# Minibinder variants against a hemerythrin-like domain

The target was a hemerythrin-like domain-containing protein from Pseudomonadota.

Target sequence: MSVLDRLIAAVTPPETEQARLEARTKATSAAAPGDWLDQILQHHMDLEDAFAEVRASADAGGRSAALNQLGLLLTGHAIAEEAVIYPALAEDGEKTHASMGYDEQAMVKVQMALLEKLDPMSQDFIDKLEHIEGAVAHHMYAEEGNWFLDLKEKASAADQAMLTRRYAEEYERYVGADMPA

Starting binder sequence: MEEELRRLYDETMDLIMKLMALKRDGSPEGKRKYGEYYYRLLKVYAMYDLLEYIVNKMRAAANQ

All structures and binding outcomes described here were predicted computationally, and none was measured.

## The contact with target Q111

In step 1, with D49S, the binder was expected to bind more tightly. On binder helix 2, D49 had hydrogen-bonded to target Q111, touched target L114 and formed a salt bridge with target K128, but lay close to the negatively charged target D5. Serine kept only the hydrogen bond, so relief of charge repulsion probably outweighed the lost contacts. This variant became the running best.

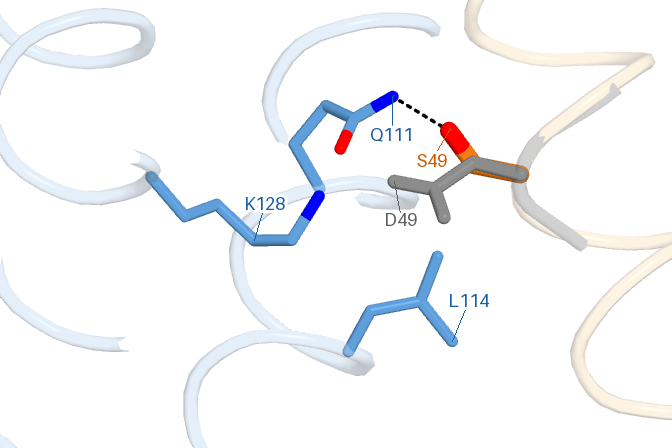
Binder D49S beside target Q111, L114 and K128, with the old side chain gray, the new one orange and target residues blue. Dashes in these pictures mark polar contacts in a single prediction; the text goes by what most predictions agree on, which may be fewer bonds.

## Around target A10 to P14

In step 2, the K23Q/K57Q variant was set against the running best, and its predicted binding was indistinguishable. On binder helix 1, glutamine preserved the hydrogen bond from position 23 to the target A10 backbone, while position 57 made no lasting contact with either side chain. Neither mutation was kept.

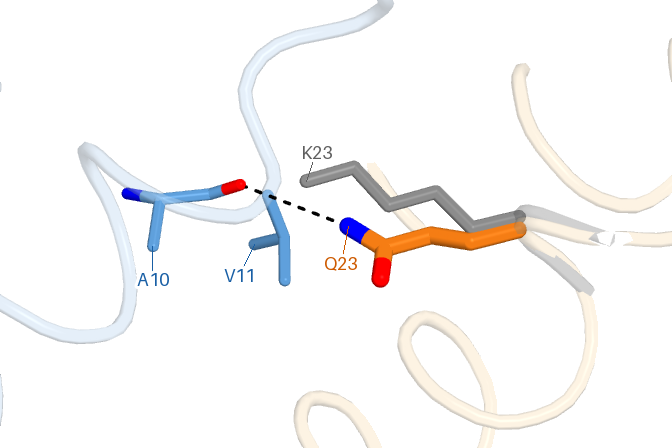
Binder K23Q beside target A10 and V11.

In step 3, calculations indicated that K31R was roughly neutral toward complex formation. The lysine on binder helix 2 had no stable partner, and arginine only grazed target P14. The running best was unchanged.

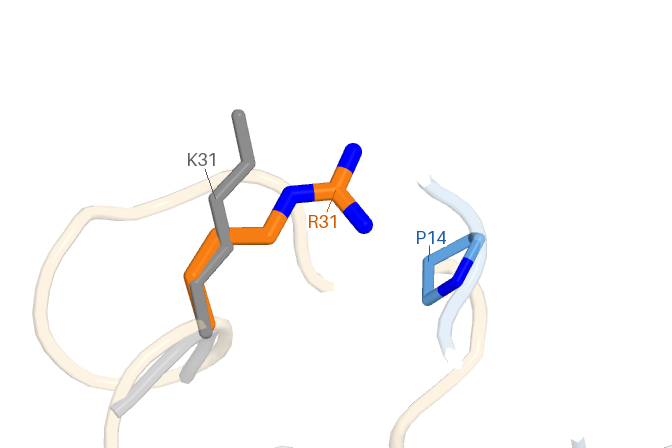
Binder K31R beside target P14.

In step 4, the K23A/L41F variant was predicted to bind the target worse. Alanine exchanged the bond to target A10 for contact with target V11, and phenylalanine on helix 2 retained target I8 while reaching H131. Binder L19 and Y38 both lost target V11. The larger ring may have displaced its neighbors, but the mutations were not separated, and both were dropped.

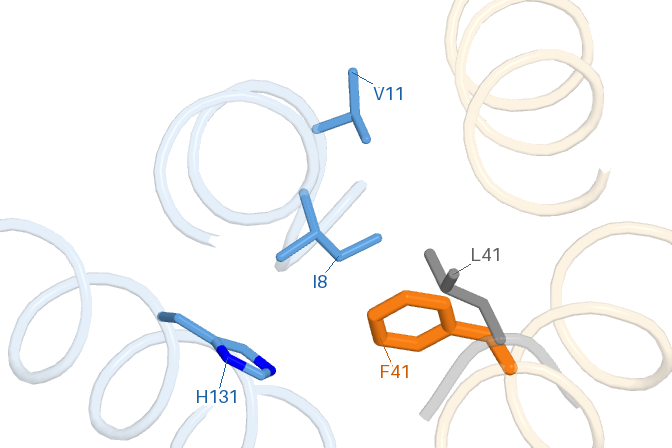
Binder L41F beside target I8, V11 and H131.

In step 5, introducing Y38R lowered the predicted affinity. The tyrosine on binder helix 2 had rested against target V11, T12, P13 and H138 and hydrogen-bonded to the target A135 backbone. Arginine kept the last two interactions and added a salt bridge to target E104, which apparently could not replace the ring's packing against target V11 to P13. Tyrosine was retained.

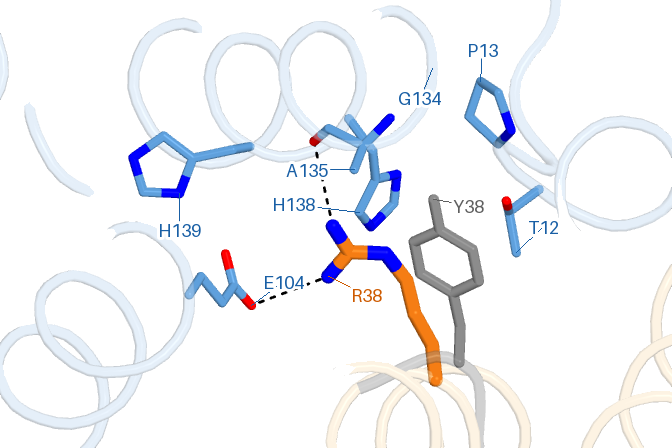
Binder Y38R beside target T12, P13, E104, A135 and H138.

In step 6, for the Y38Q variant, the computed strength of binding shrank. Glutamine touched and hydrogen-bonded to target T12 but reached none of the tyrosine's other partners, again suggesting that a flexible polar chain was a poor substitute for a broad ring. It was not kept.

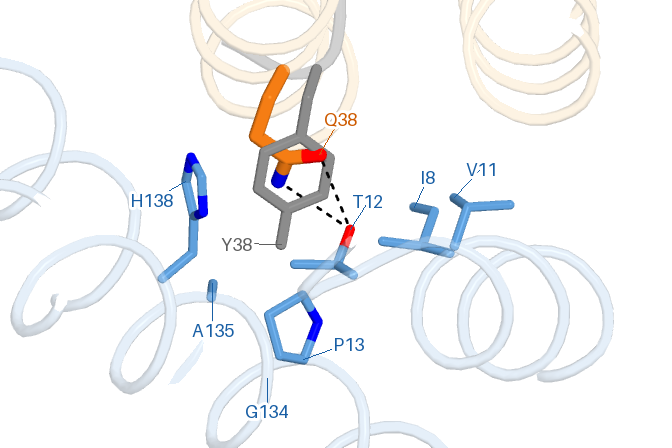
Binder Y38Q beside target V11, T12, P13 and H138.

In step 7, with L19F, the binder was expected to bind far less tightly. On binder helix 1, phenylalanine kept the leucine's contact with target V11 and added target P14, but binder K23 and Y34 lost their hydrogen bonds to the target backbone. The extra bulk plausibly disturbed the fit around the target loop, and leucine stayed.

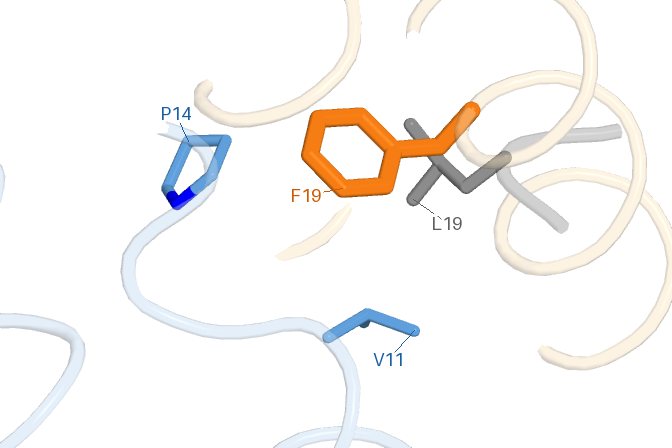
Binder L19F beside target V11 and P14.

## Along the target helices

In step 8, the K23M/Y39H variant was compared with the running best, and its modelled binding was similar. Methionine lay against target V11 instead of bonding to target A10. Binder Y39, on helix 2, had covered target M100, D103, E104 and M107; the smaller histidine kept M100 and E104 and moved the hydrogen bond from D103 to E104. These exchanges may have balanced, and neither was adopted.

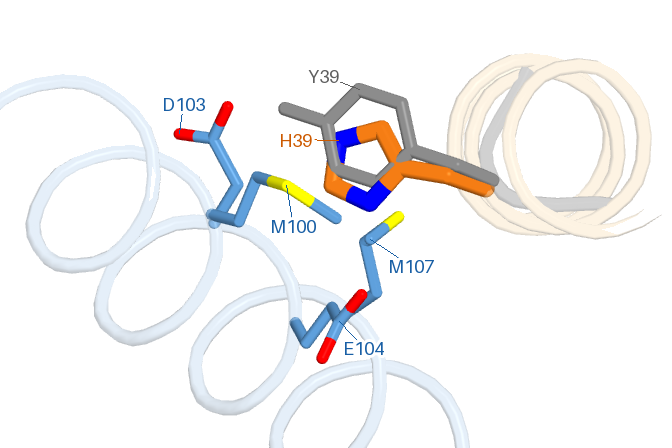
Binder Y39H beside target M100, D103, E104 and M107.

In step 9, calculations indicated that Y39H with V55I had little effect on complex formation. Histidine again bonded to target E104, while binder position 55 had no steady contact as valine or isoleucine. Position 39 thus appeared to accept either polar ring, and the running best stood.

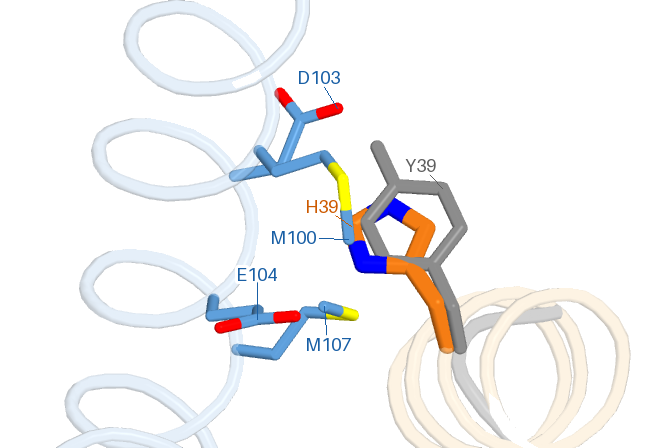
Binder Y39H among target M100, D103, E104 and M107.

In step 10, the K23D/Y38T variant was predicted to bind worse. Aspartate, whose charged side chain cannot donate a hydrogen bond, lost the link to target A10. Threonine touched target P14 and H138 but gave up target V11 to P13, and binder Y34 lost its backbone hydrogen bond. Either mutation could have been responsible, and both were discarded.

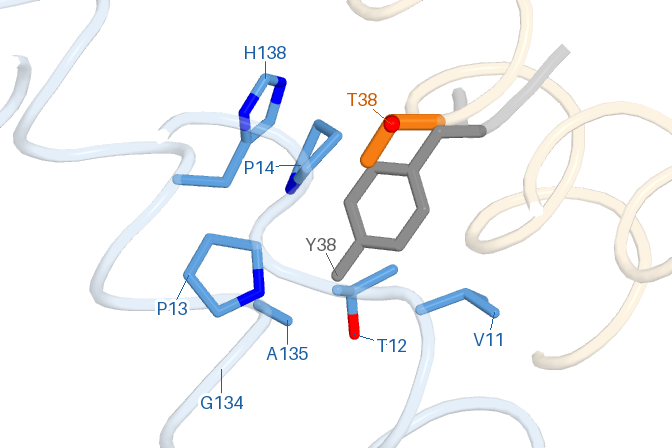
Binder Y38T beside target V11, T12, P13, P14 and H138.

In step 11, introducing S49F reduced the computed affinity. Phenylalanine traded the hydrogen bond to target Q111 for contacts with target M1 and L114. Binder T12 and Y48 also lost target L4, and binder M13 lost target L7, suggesting that the ring pushed the target's N-terminal helix aside. Serine was retained.

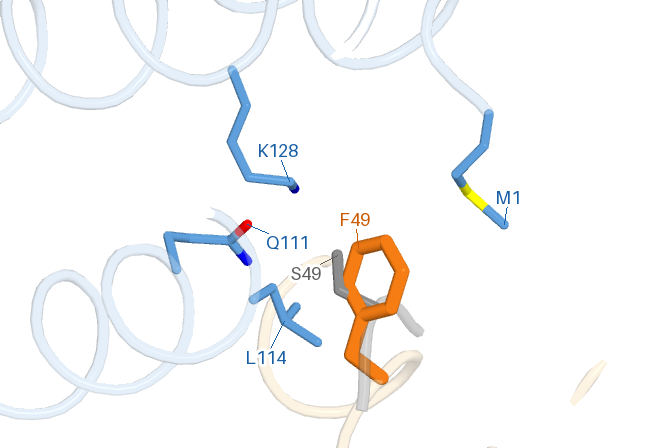
Binder S49F beside target M1, Q111, L114 and K128.

In step 12, for the L42Y/K43A variant, predicted binding weakened. On binder helix 2, tyrosine kept the leucine's contacts with target M107 and A135, reached target E104 and bonded to the A135 backbone. Alanine removed the salt bridge to target D103 and only brushed target M107. Binder Y34 and Y38 both lost target P13. The pair was not kept, and this step alone could not separate their effects.

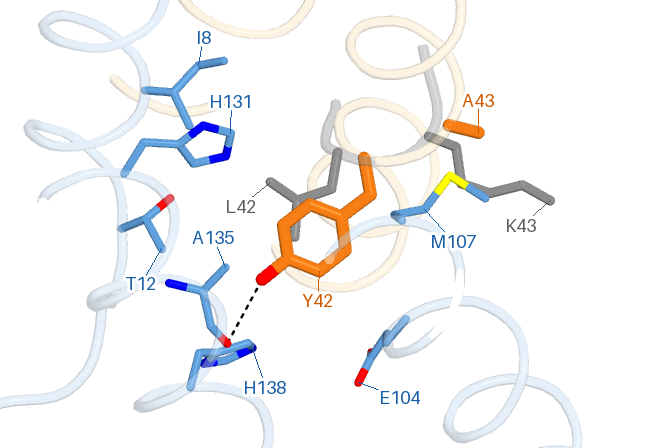
Binder L42Y and K43A beside target E104, M107 and A135.

In step 13, with L42Y alone, the binder was expected to bind much less tightly. Tyrosine again added target E104, while binder Y34 lost target P13 and binder Y38 lost target V11 and P13. The same losses had appeared in step 12, pointing to crowding by the larger side chain, so leucine stayed. The A135 hydrogen bond was absent here, but the contacts did not establish why the double mutant had suffered less.

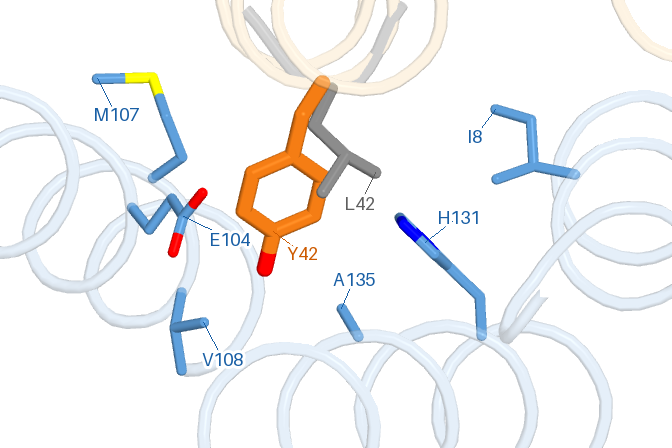
Binder L42Y beside target I8, E104, M107 and A135.

## The target loop and the interface rim

In step 14, the K23R/K31R variant was set against the running best, and its predicted binding was superior. Binder R23 replaced the bond to target A10 with one to the target T12 backbone and lay against target V11 and P14. Binder R31 again only skimmed target P14. Because K31R alone had been neutral, the long reach and flat guanidinium group of R23 probably supplied the gain, although K23R was never tested alone. Both mutations entered the running best.

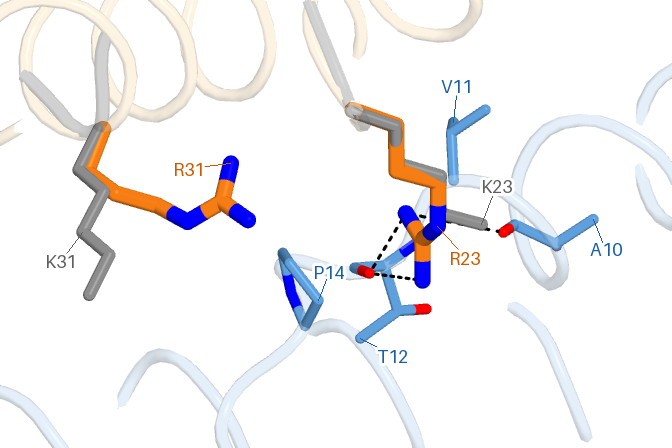
Binder K23R and K31R beside target A10, V11, T12 and P14.

In step 15, the Y38W variant was predicted to bind about as well. Tryptophan preserved packing against target V11, T12 and P13, lost target H138 and gained target I8 and A135. This fitted a preference for an aromatic ring at this position, but tyrosine was retained.

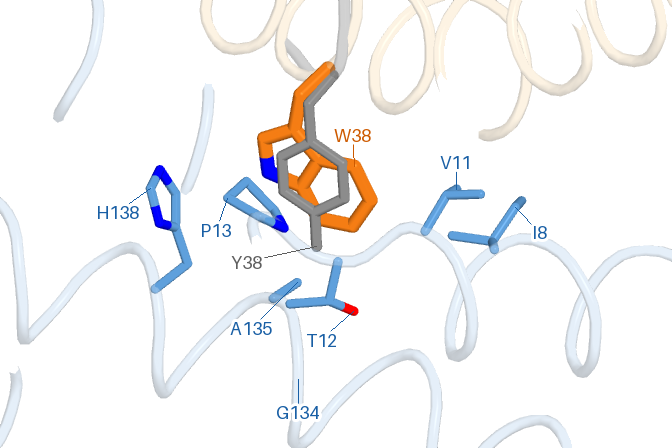
Binder Y38W beside target I8, V11, T12, P13, A135 and H138.

In step 16, introducing E52V left the modelled affinity essentially unchanged. Neither glutamate nor valine at this helix 2 position engaged the target consistently. Binder Y38 gained contact with target A135 without evident benefit, and the mutation was not kept.

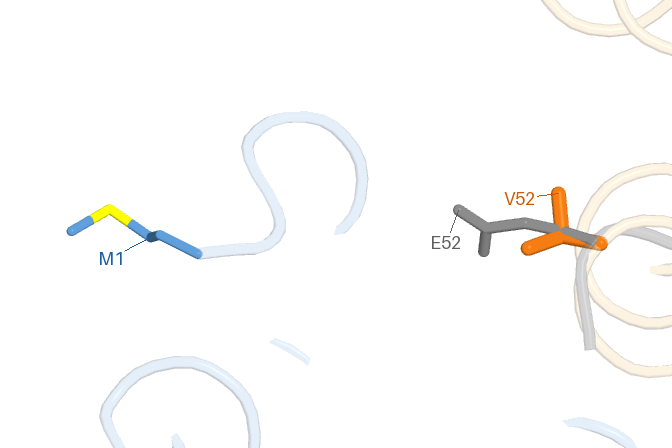
Binder E52V shown with target M1.

## What the predictions favored

The best design carried K23R, K31R and D49S, and was predicted to bind far better than the starting binder, with a confidently modelled interface.

Its sequence: MEEELRRLYDETMDLIMKLMALRRDGSPEGRRKYGEYYYRLLKVYAMYSLLEYIVNKMRAAANQ

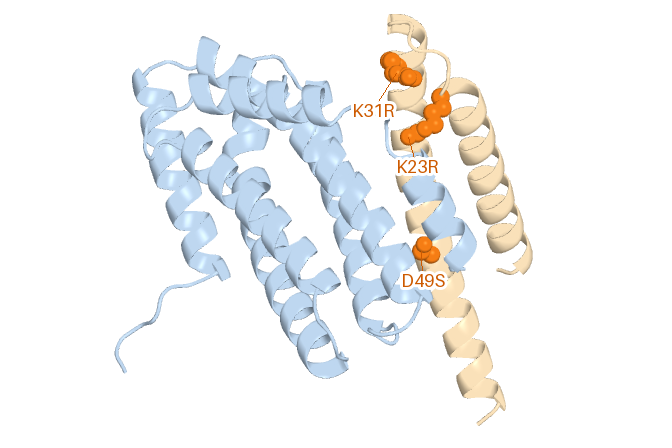
The whole complex, with the target pale blue, the binder pale orange and the side chains changed by K23R, K31R and D49S as orange spheres.

In the models, binder Y9, T12, M13, I16, L19, M20, L41 and Y48 covered the hydrophobic strip of target L4, L7, I8 and V11. Binder Y34 held the target loop, binder Y45 hydrogen-bonded to target D5, and binder Y39 and K43 engaged target D103 and M107.

Near the target loop, the predictions favored arginine at binder position 23, tested together with R31, and a large aromatic residue, tyrosine or tryptophan, at 38. They favored leucine at 19 and 42, tolerated tyrosine or histidine at 39, and preferred a small, neutral hydrogen-bonding residue at 49, facing target Q111.

They disfavored negative charge or a bulky ring at binder position 49, the non-aromatic replacements tried at 38, and especially phenylalanine at 19 or tyrosine at 42. New contacts from those larger side chains did not appear to repay what their neighbors lost along the target's N-terminal helix and loop.